Greasy Patch, Charged Rim: Fitting a Nanobody to a DUF3861 Protein

The target is a DUF3861 domain-containing protein from Acidobacteriaceae, and the site on it poses a mixed chemical problem. Its helices offer a greasy patch, F30, V31 and L33, beside G34, a residue with no side chain to grip. Around that patch sit charged and polar residues: D28, R35, R39, K48, E92, Q96 and E99. A binder has to bury oily surface here without leaving the charges around it unanswered.

The binder is a nanobody, which reaches its target mostly through three loops, CDR1, CDR2 and CDR3. Both chains are numbered sequentially from the first residue shown, so the nanobody numbers do not follow an antibody scheme.

Target sequence: MYQYRITLEGLGALEGSTAVFETENHDDLFVVLGRMAGRLGLSEEETKSFGVGLKLFGEPILKHKDNALLQTMKPAFLEFMKTMKEQIIAQEKAAQEAEAAK

Starting nanobody: QVQLVESGGGLVQAGGSLRLSCAASGSLGSFYAMGWYRQAPGKQRELVAAIYRFFPDAYADSVKGRFTLSRDNAKNTVYLQMNSLKPEDTAVYYCNVNGALEYWGQGTQVTVSS

Modelled complex:
Amino acid sequence: MYQYRITLEGLGALEGSTAVFETENHDDLFVVLGRMAGRLGLSEEETKSFGVGLKLFGEPILKHKDNALLQTMKPAFLEFMKTMKEQIIAQEKAAQEAEAAK
Amino acid sequence: QVQLVESGGGLVQAGGSLRLSCAASGSLGSFYAMGWYRQAPGKQRELVAAIYRFFPDAYADSVKGRFTLSRDNAKNTVYLQMNSLKPEDTAVYYCNVNGALEYWGQGTQVTVSS
């Protein structure tokens, strides 16, 4: 298990406001973000926001099997994760095959 | 196909130094992290230090200031310089590369005597 401290720091009109919390994840999120980079049709900053949000969102859904609200999302979440992983893997394989063909 | 070859482990007195090497053979392709984990008897495997492709290097708090990662891109080799070693650094040290696939070395024993 990897441990993280998440800091939300307000900017502009919200300057001075912060929220800090700690979380655990079975993944190294820096590896996950690196793997997503350039493969989801998102900007670099959007990829960081999306990737962190996805892992934070997913952990309670997978962990709390008896929470009725979270379980309503679980089938859609798992299908999304599968589709995303397949897209990332396909792009990694295509890049490897293109390099090998040179 | 990547193969990881580890070297540099051994027995050392407290306060001493060791340098671990991990040479990757073959094409790494798209790698996202390279580094070292360790596992002491009866404990879980823990991250010691990592080089990330897109983020700053990471070190476990217990080794900051004492251990230094470095990399030789020409040789596809990662080094862990371990200084000021303590008995609590005693563990099997594993090289890890995380890319399209995850690769692990077989481990090298580091033993620090008091």

The structures and the effects on binding described here are all computed, best read as a model's reasonable guesses and not as measurements. Each design below changes the best design so far, and a swap is kept only if the predicted binding improves.

Q: Would F54→Q leave the nanobody binding the target any differently from the starting design, the best design so far?
A: Yes, more weakly, by prediction, so F54 stays. This CDR2 residue rests its ring against the target's G34. Q54 makes only slight contact with the target's A37 and E44, and the binder's Y32 loses its packing on V31. New contacts appear too, including hydrogen bonds from N98 and the G99 backbone to the target's R35, but they don't seem to compensate. A likely reason is that glutamine is polar and has no flat ring to lay on the surface.

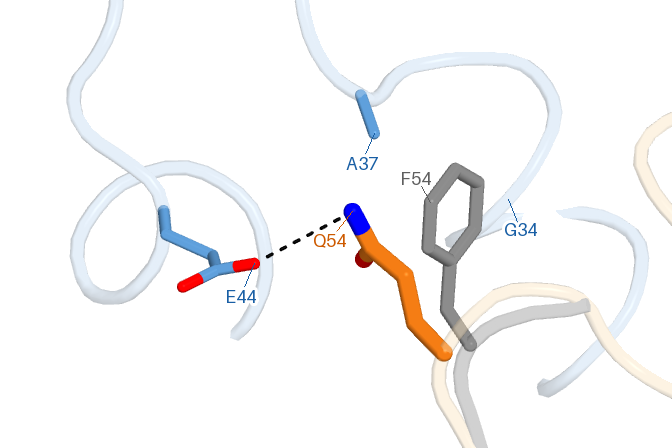
Close-up of F54→Q near the target's G34, A37 and E44, with the old side chain in gray, the new one in orange and the target's residues in blue. In every panel, a dashed line is a polar contact in that particular model; the text goes by what most predictions agree on, which may be fewer bonds.

Q: Does Y32→S + G99→E make the nanobody–target association less stable?
A: Yes, the association is predicted to become far less stable, and neither swap is kept. In CDR1, Y32 packs on the target's V31, G34 and R35 and hydrogen-bonds to R39 and E92. In CDR3, G99 just grazes R35. With both swaps in place, the model no longer settles on a reliable placement at the site. Serine is too small to replace a tyrosine's reach, and E99 adds a negative charge to a site that already holds E92. Either could contribute, and this pair can't separate them.

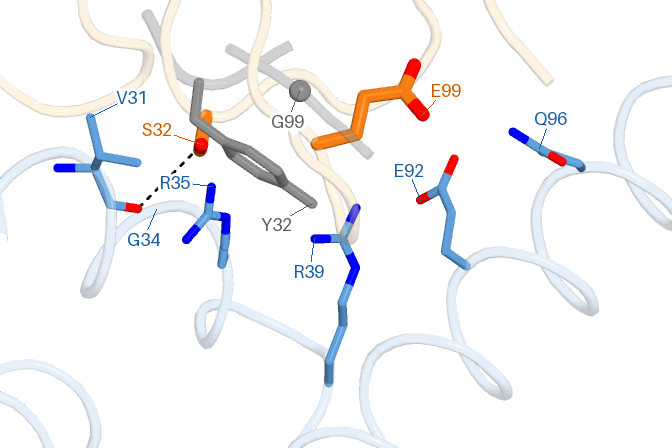
Close-up of Y32→S + G99→E, with the target's V31, G34, R35, R39, E92 and Q96.

Q: In a hypothetical where the best design so far acquires N98→R, which direction would binding move?
A: Sharply downward, most likely, so N98 remains. This CDR3 asparagine packs against the target's V31. With arginine there, the model finds no dependable binding arrangement. A plausible reason is that a long, charged side chain is a poor match for a small, greasy valine.

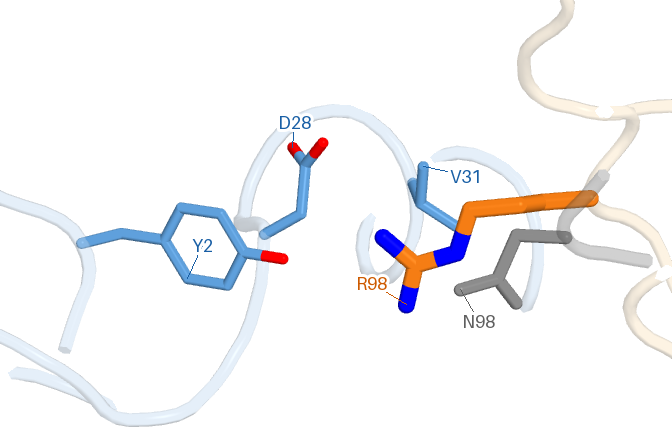
Close-up of N98→R, with the target's Y2, D28 and V31.

Q: How would A100→L change the nanobody's engagement with the target?
A: It leaves predicted engagement about unchanged, and A100 is retained. In CDR3, A100 packs on the target's E92 while its backbone hydrogen-bonds to R35. L100 spreads over I89, E92 and K93, and the backbone bond to R35 now comes from the neighboring G99. The extra greasy contact may be offset by leucine sitting among charged residues.

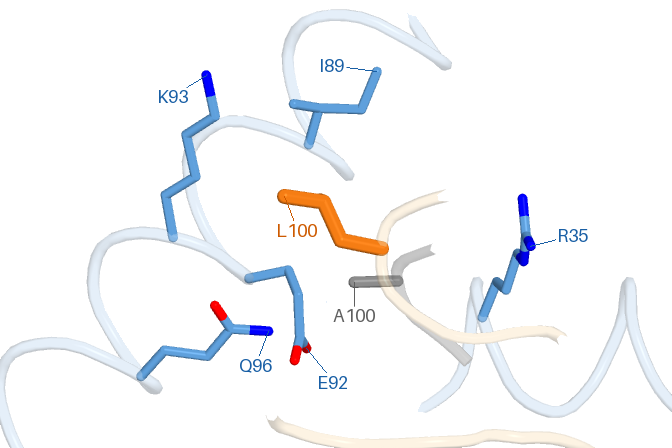
Close-up of A100→L, with the target's R35, I89, E92, K93 and Q96.

Q: Does N98→S compromise binding relative to the best design so far?
A: No, it is predicted to match it, though a tie is not enough to replace N98. Both the asparagine and the serine pack on the target's V31. Both are small and uncharged, which probably explains why the model hardly distinguishes them.

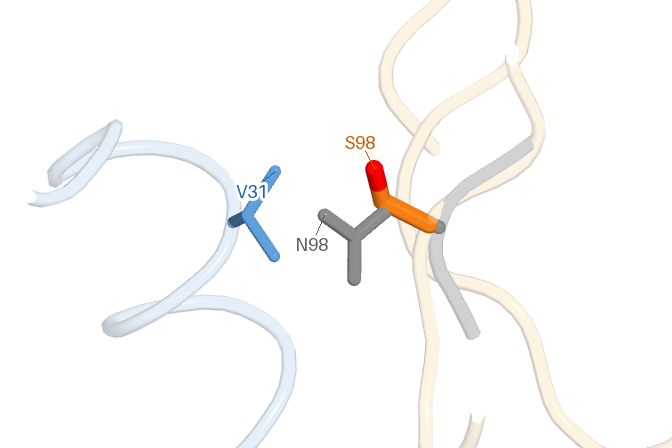
Close-up of N98→S beside the target's V31.

Q: What happens to binding in the M34→I + L101→G variant?
A: It likely goes down, so both original residues stay. Neither M34 in CDR1 nor L101 in CDR3 has a lasting contact with the target, before or after. What does change is nearby: the backbone of A100 loses its hydrogen bond to the target's R35. Glycine is more flexible than leucine, so L101→G may loosen the loop, but the contacts don't settle which swap matters.

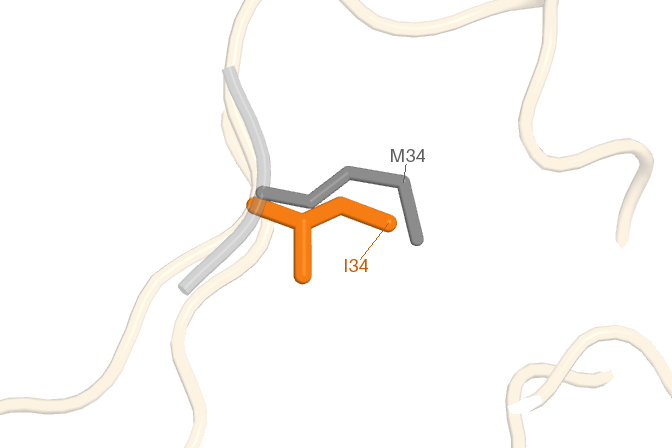
Close-up of M34→I, where no target residue is close enough to be drawn.

Q: Would A33→Y leave the nanobody binding the target any differently from the best design so far?
A: Yes, far more weakly, according to the model, and A33 is kept. This CDR1 alanine only brushes the target's V31. Once it becomes tyrosine, the predicted placement is no longer trustworthy. The simplest inference is size: a bulky ring probably doesn't fit where a tiny side chain was just touching.

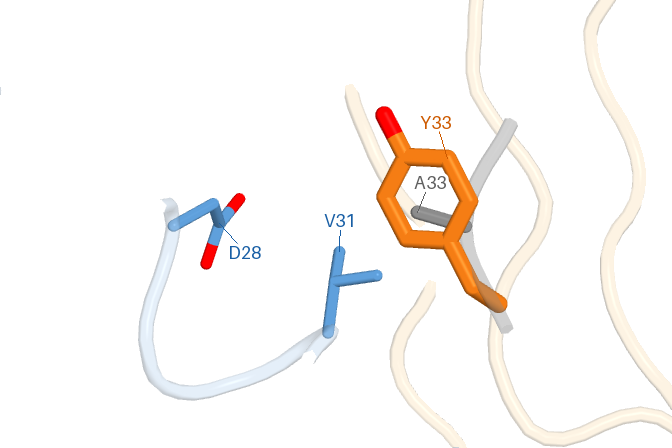
Close-up of A33→Y, with the target's D28 and V31.

Q: Does G99→M make the nanobody–target association less stable?
A: No, the association is predicted to become more stable, and M99 is carried forward. The contacts offer little explanation. At this CDR3 position, glycine lightly touches the target's R35, and methionine does the same. Methionine is less flexible than glycine, so a steadier loop is possible, but nothing in the contacts confirms it.

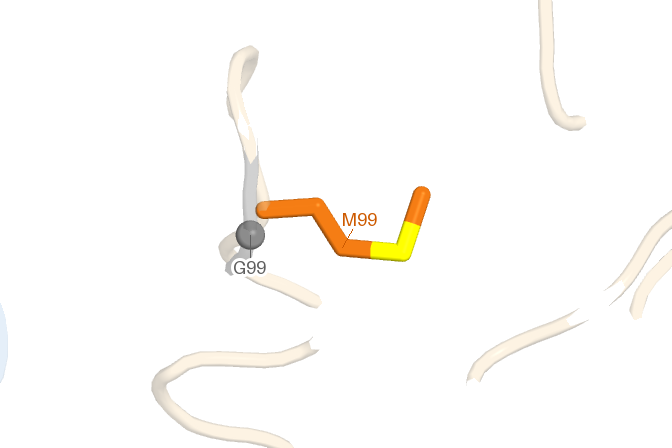
Close-up of G99→M, where no target residue is close enough to be drawn.

Q: In a hypothetical where the best design so far, now with M99, acquires F55→L, which direction would binding move?
A: Steeply downward, most likely, so F55 stays. This CDR2 phenylalanine packs on the target's F30 and L33, in the greasy part of the site. With L55 the model has no firm placement to offer. Leucine is also greasy, so oiliness alone is apparently not enough; the larger aromatic ring seems to matter.

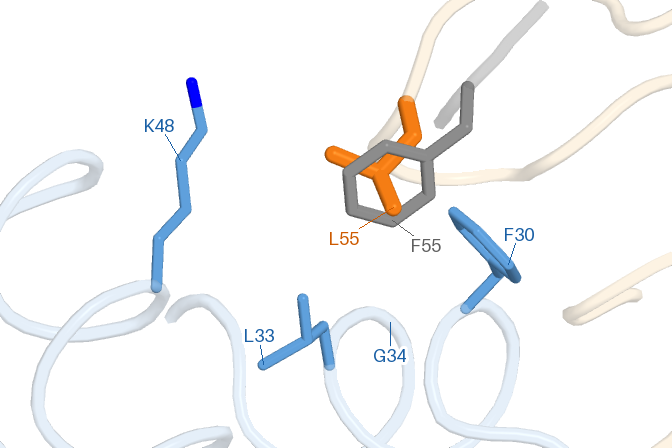
Close-up of F55→L, with the target's F30, L33, G34 and K48.

Q: How would Y52→L change the nanobody's engagement with the target?
A: It is predicted to weaken engagement severely, and Y52 is retained. This CDR2 tyrosine does two jobs, packing on the target's D28 and F30 and hydrogen-bonding to D28. The leucine version gives no reliable placement. Leucine's side chain can't form a hydrogen bond, so D28 probably loses its polar partner.

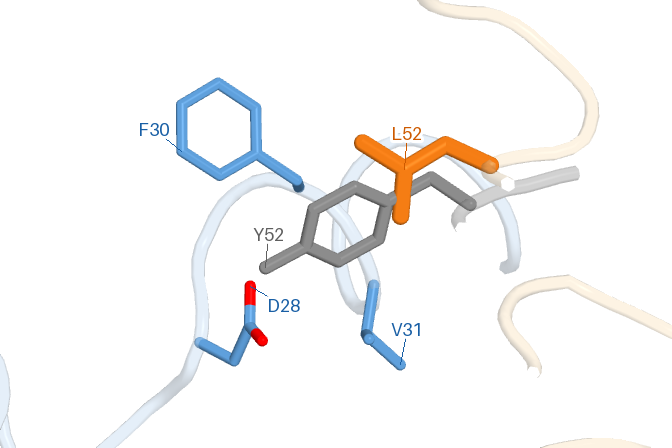
Close-up of Y52→L, with the target's D28, F30 and V31.

Q: Does A100→G compromise binding relative to the best design so far?
A: No, it's a predicted improvement, and G100 joins M99 in the best design so far. The contacts don't explain why. Alanine and glycine alike make only light contact with the target's R35 and E92, and the binder's N98 even loses its packing on V31. A small residue is evidently tolerated in this part of CDR3, but the source of the gain stays open.

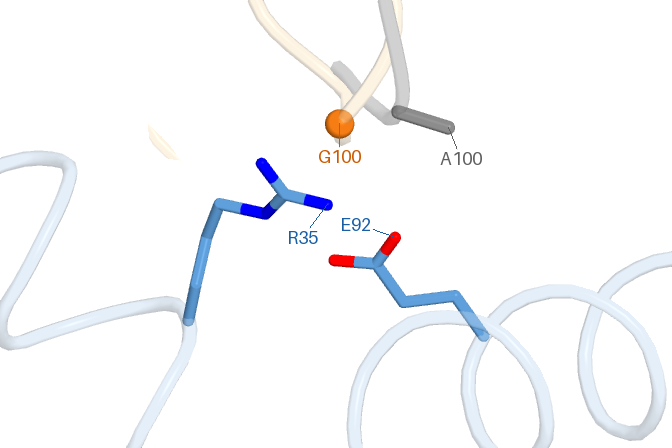
Close-up of A100→G, with the target's R35 and E92.

Q: What happens to binding in the Y32→A + F55→V variant?
A: It likely goes down by a wide margin, so both aromatics stay. A32 still packs on the target's G34 and R35 but loses the tyrosine's hydrogen bonds to R39 and E92. V55 keeps F30 and gives up L33. Elsewhere, F54 shifts from G34 to A37 and E44, and Y37, a framework residue, loses its hydrogen bond to the target's Y2. Both swaps replace a large ring with a small side chain, and their shares of the loss can't be separated here.

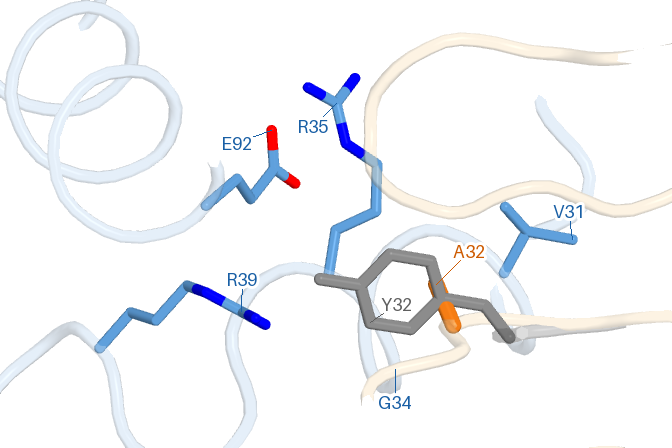
Close-up of Y32→A, with the target's V31, G34, R35, R39 and E92.

Q: Would G100→K leave the nanobody binding the target any differently from the best design so far?
A: Yes, much more weakly, the model predicts, and G100 stays. Lysine reaches further than glycine, yet it only skims the target's R35, E92, K93 and Q96. F54 gains packing on A37 and N98 on V31, without rescuing the design. E92 could attract the new positive charge, but R35 and K93 would repel it, and that may be part of the cost.

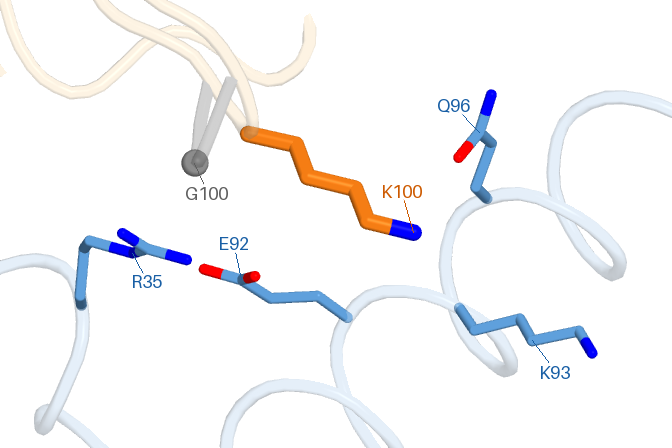
Close-up of G100→K, with the target's R35, E92, K93 and Q96.

Q: Does S27→R + Y52→D make the nanobody–target association less stable?
A: Yes, the association is predicted to become far less stable, so neither swap is kept. S27 in CDR1 lightly touches the target's E99, while Y52 packs on D28 and F30 and hydrogen-bonds to D28. With both changed, no placement can be trusted. D52 would bring a negative charge toward the target's negative D28, a likely source of repulsion, though the pair leaves the role of S27→R unknown.

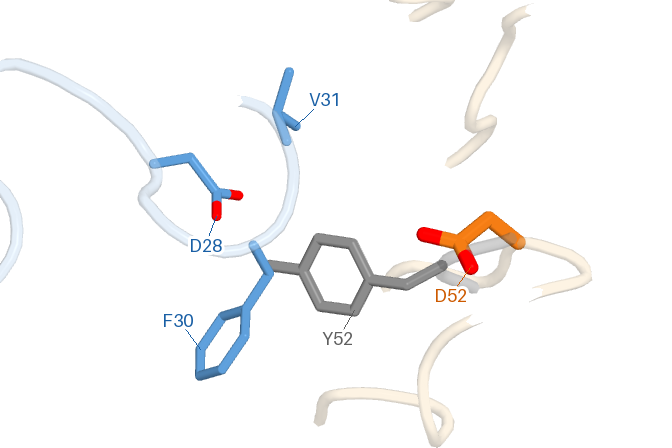
Close-up of Y52→D, laid onto the earlier design's pose, with the target's D28, F30 and V31.

Q: In a hypothetical where the best design so far acquires S30→N + F54→Y, which direction would binding move?
A: Upward, most likely, and both swaps are carried forward alongside M99 and G100. In CDR1, S30 has no steady contact with the target. N30's side chain hydrogen-bonds to the backbone of A95, and it packs on E99. In CDR2, Y54 packs on G34 just as F54 did. The new contacts belong to N30, which makes it a reasonable suspect for the gain, but the two swaps were not tested apart.

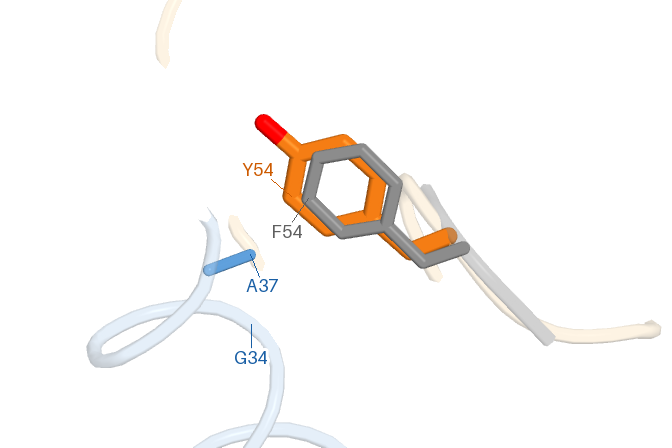
Close-up of F54→Y, with the target's G34 and A37.

Q: How would Y32→T change the nanobody's engagement with the target?
A: It is predicted to weaken engagement drastically, so Y32 stays. T32 packs on the target's V31, G34 and R35, but the tyrosine's packing on E92 and its hydrogen bonds to R39 and E92 disappear. Y52 gains contact with V31, and the G100 backbone gains a hydrogen bond to R35, apparently too little to make up for it. Threonine is probably too short to do the tyrosine's work.

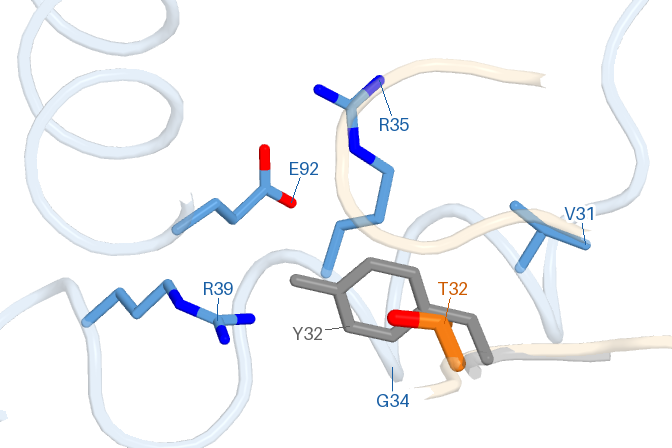
Close-up of Y32→T, with the target's V31, G34, R35, R39 and E92.

Q: Does N98→R, now made in the updated background, compromise binding relative to the best design so far?
A: Yes, it compromises it badly, by prediction, and N98 is retained. This time the model does place the arginine, which packs on the target's V31 as asparagine does. The listed contact therefore doesn't account for the drop. The cost of setting a charge against a greasy residue remains a fair inference.

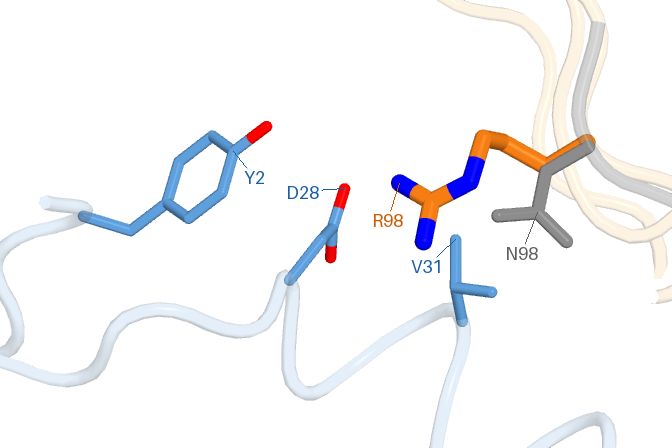
Close-up of N98→R in the updated design, with the target's Y2, D28 and V31.

Q: What happens to binding in the Y32→Q variant?
A: It likely goes down a long way, and Y32 is kept. Q32 still packs on the target's G34 and R35, but contact with E92 and the hydrogen bonds to E92 and R39 are gone. Glutamine is polar and capable of hydrogen bonding, so polarity alone doesn't seem to replace a tyrosine, which also brings a broad ring.

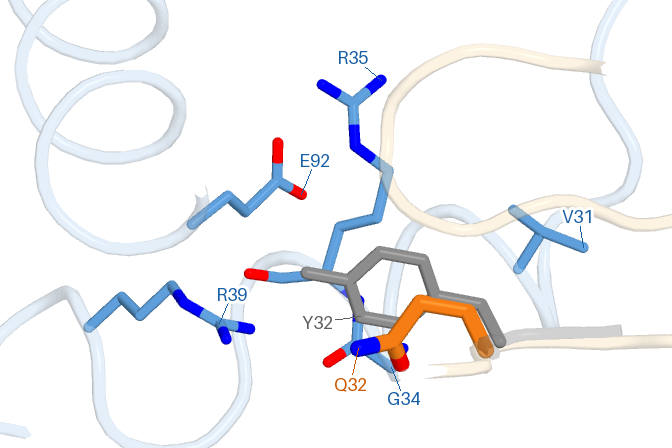
Close-up of Y32→Q, with the target's V31, G34, R35, R39 and E92.

Q: Would Y32→I + Y54→H leave the nanobody binding the target any differently from the best design so far?
A: Yes, more weakly, by prediction, so both tyrosines stay. I32 packs on the target's V31, G34 and R35 but can't hydrogen-bond through its side chain, and the links to R39 and E92 vanish. H54 merely grazes G34 and A37, where Y54 packed on G34. Both changes plausibly hurt, and the pair doesn't say which hurts more.

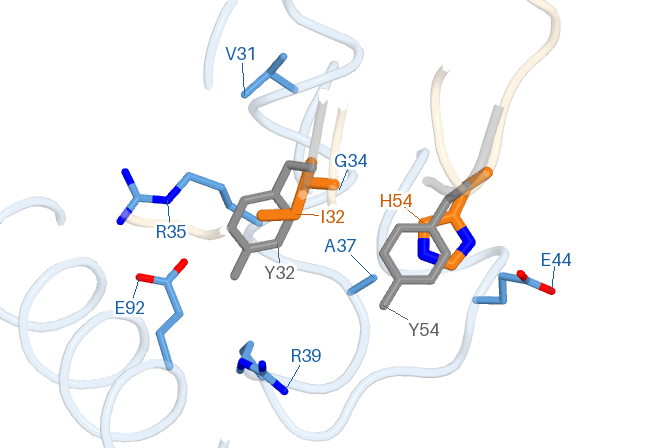
Close-up of Y32→I + Y54→H, with the target's V31, G34, R35, A37, R39, E44 and E92.

The best design overall is therefore the one carrying S30→N, F54→Y, G99→M and A100→G, and it is predicted to bind far better than the starting nanobody. The model is confident in its interface, which also includes a hydrogen bond from S27 to the target's E99 and one from the M99 backbone to Q96.

Final nanobody: QVQLVESGGGLVQAGGSLRLSCAASGSLGNFYAMGWYRQAPGKQRELVAAIYRYFPDAYADSVKGRFTLSRDNAKNTVYLQMNSLKPEDTAVYYCNVNMGLEYWGQGTQVTVSS

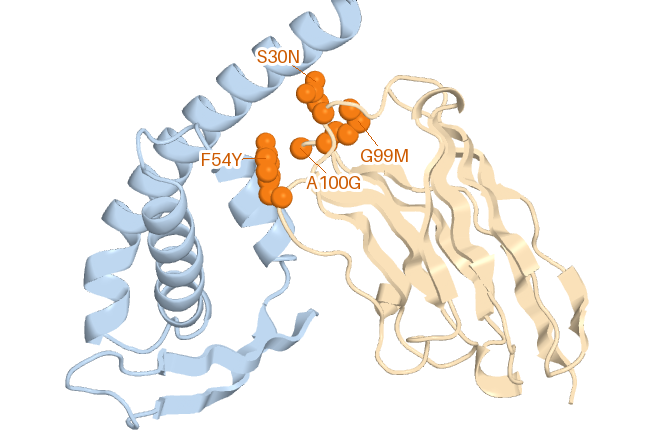
The whole final complex, with the target in pale blue, the nanobody in pale orange and the side chains that differ from the start as orange spheres.

What does this target want from a binder? The predictions favor aromatic side chains at the center. Position 32 calls for tyrosine, which packs beside G34 and R35 and hydrogen-bonds to R39 and E92. Threonine and glutamine each fail there alone, and serine, alanine and isoleucine appear only in weaker pairs. Position 52 also favors tyrosine, for F30 and D28; leucine loses badly, and aspartate sits in a pair that does too. Position 55 favors phenylalanine against F30 and L33, since leucine alone is far weaker and valine belongs to a failing pair. Position 54 favors a ring over G34: phenylalanine and tyrosine both serve, while glutamine is weaker and histidine comes in a weaker pair.

Around these rings, the predictions favor restraint. Position 98 suits a small, uncharged residue against V31, asparagine or serine, and not arginine. Position 33 should stay small. Position 100 does best with glycine, tolerates leucine about as well as alanine, and suffers with lysine. Methionine helps at position 99 for reasons the contacts don't show. Asparagine at position 30 looks useful near A95 and E99, though its benefit was seen only together with F54→Y. Above all, the predictions advise against trading the central rings for smaller side chains, or adding bulk or charge where the fit is already close.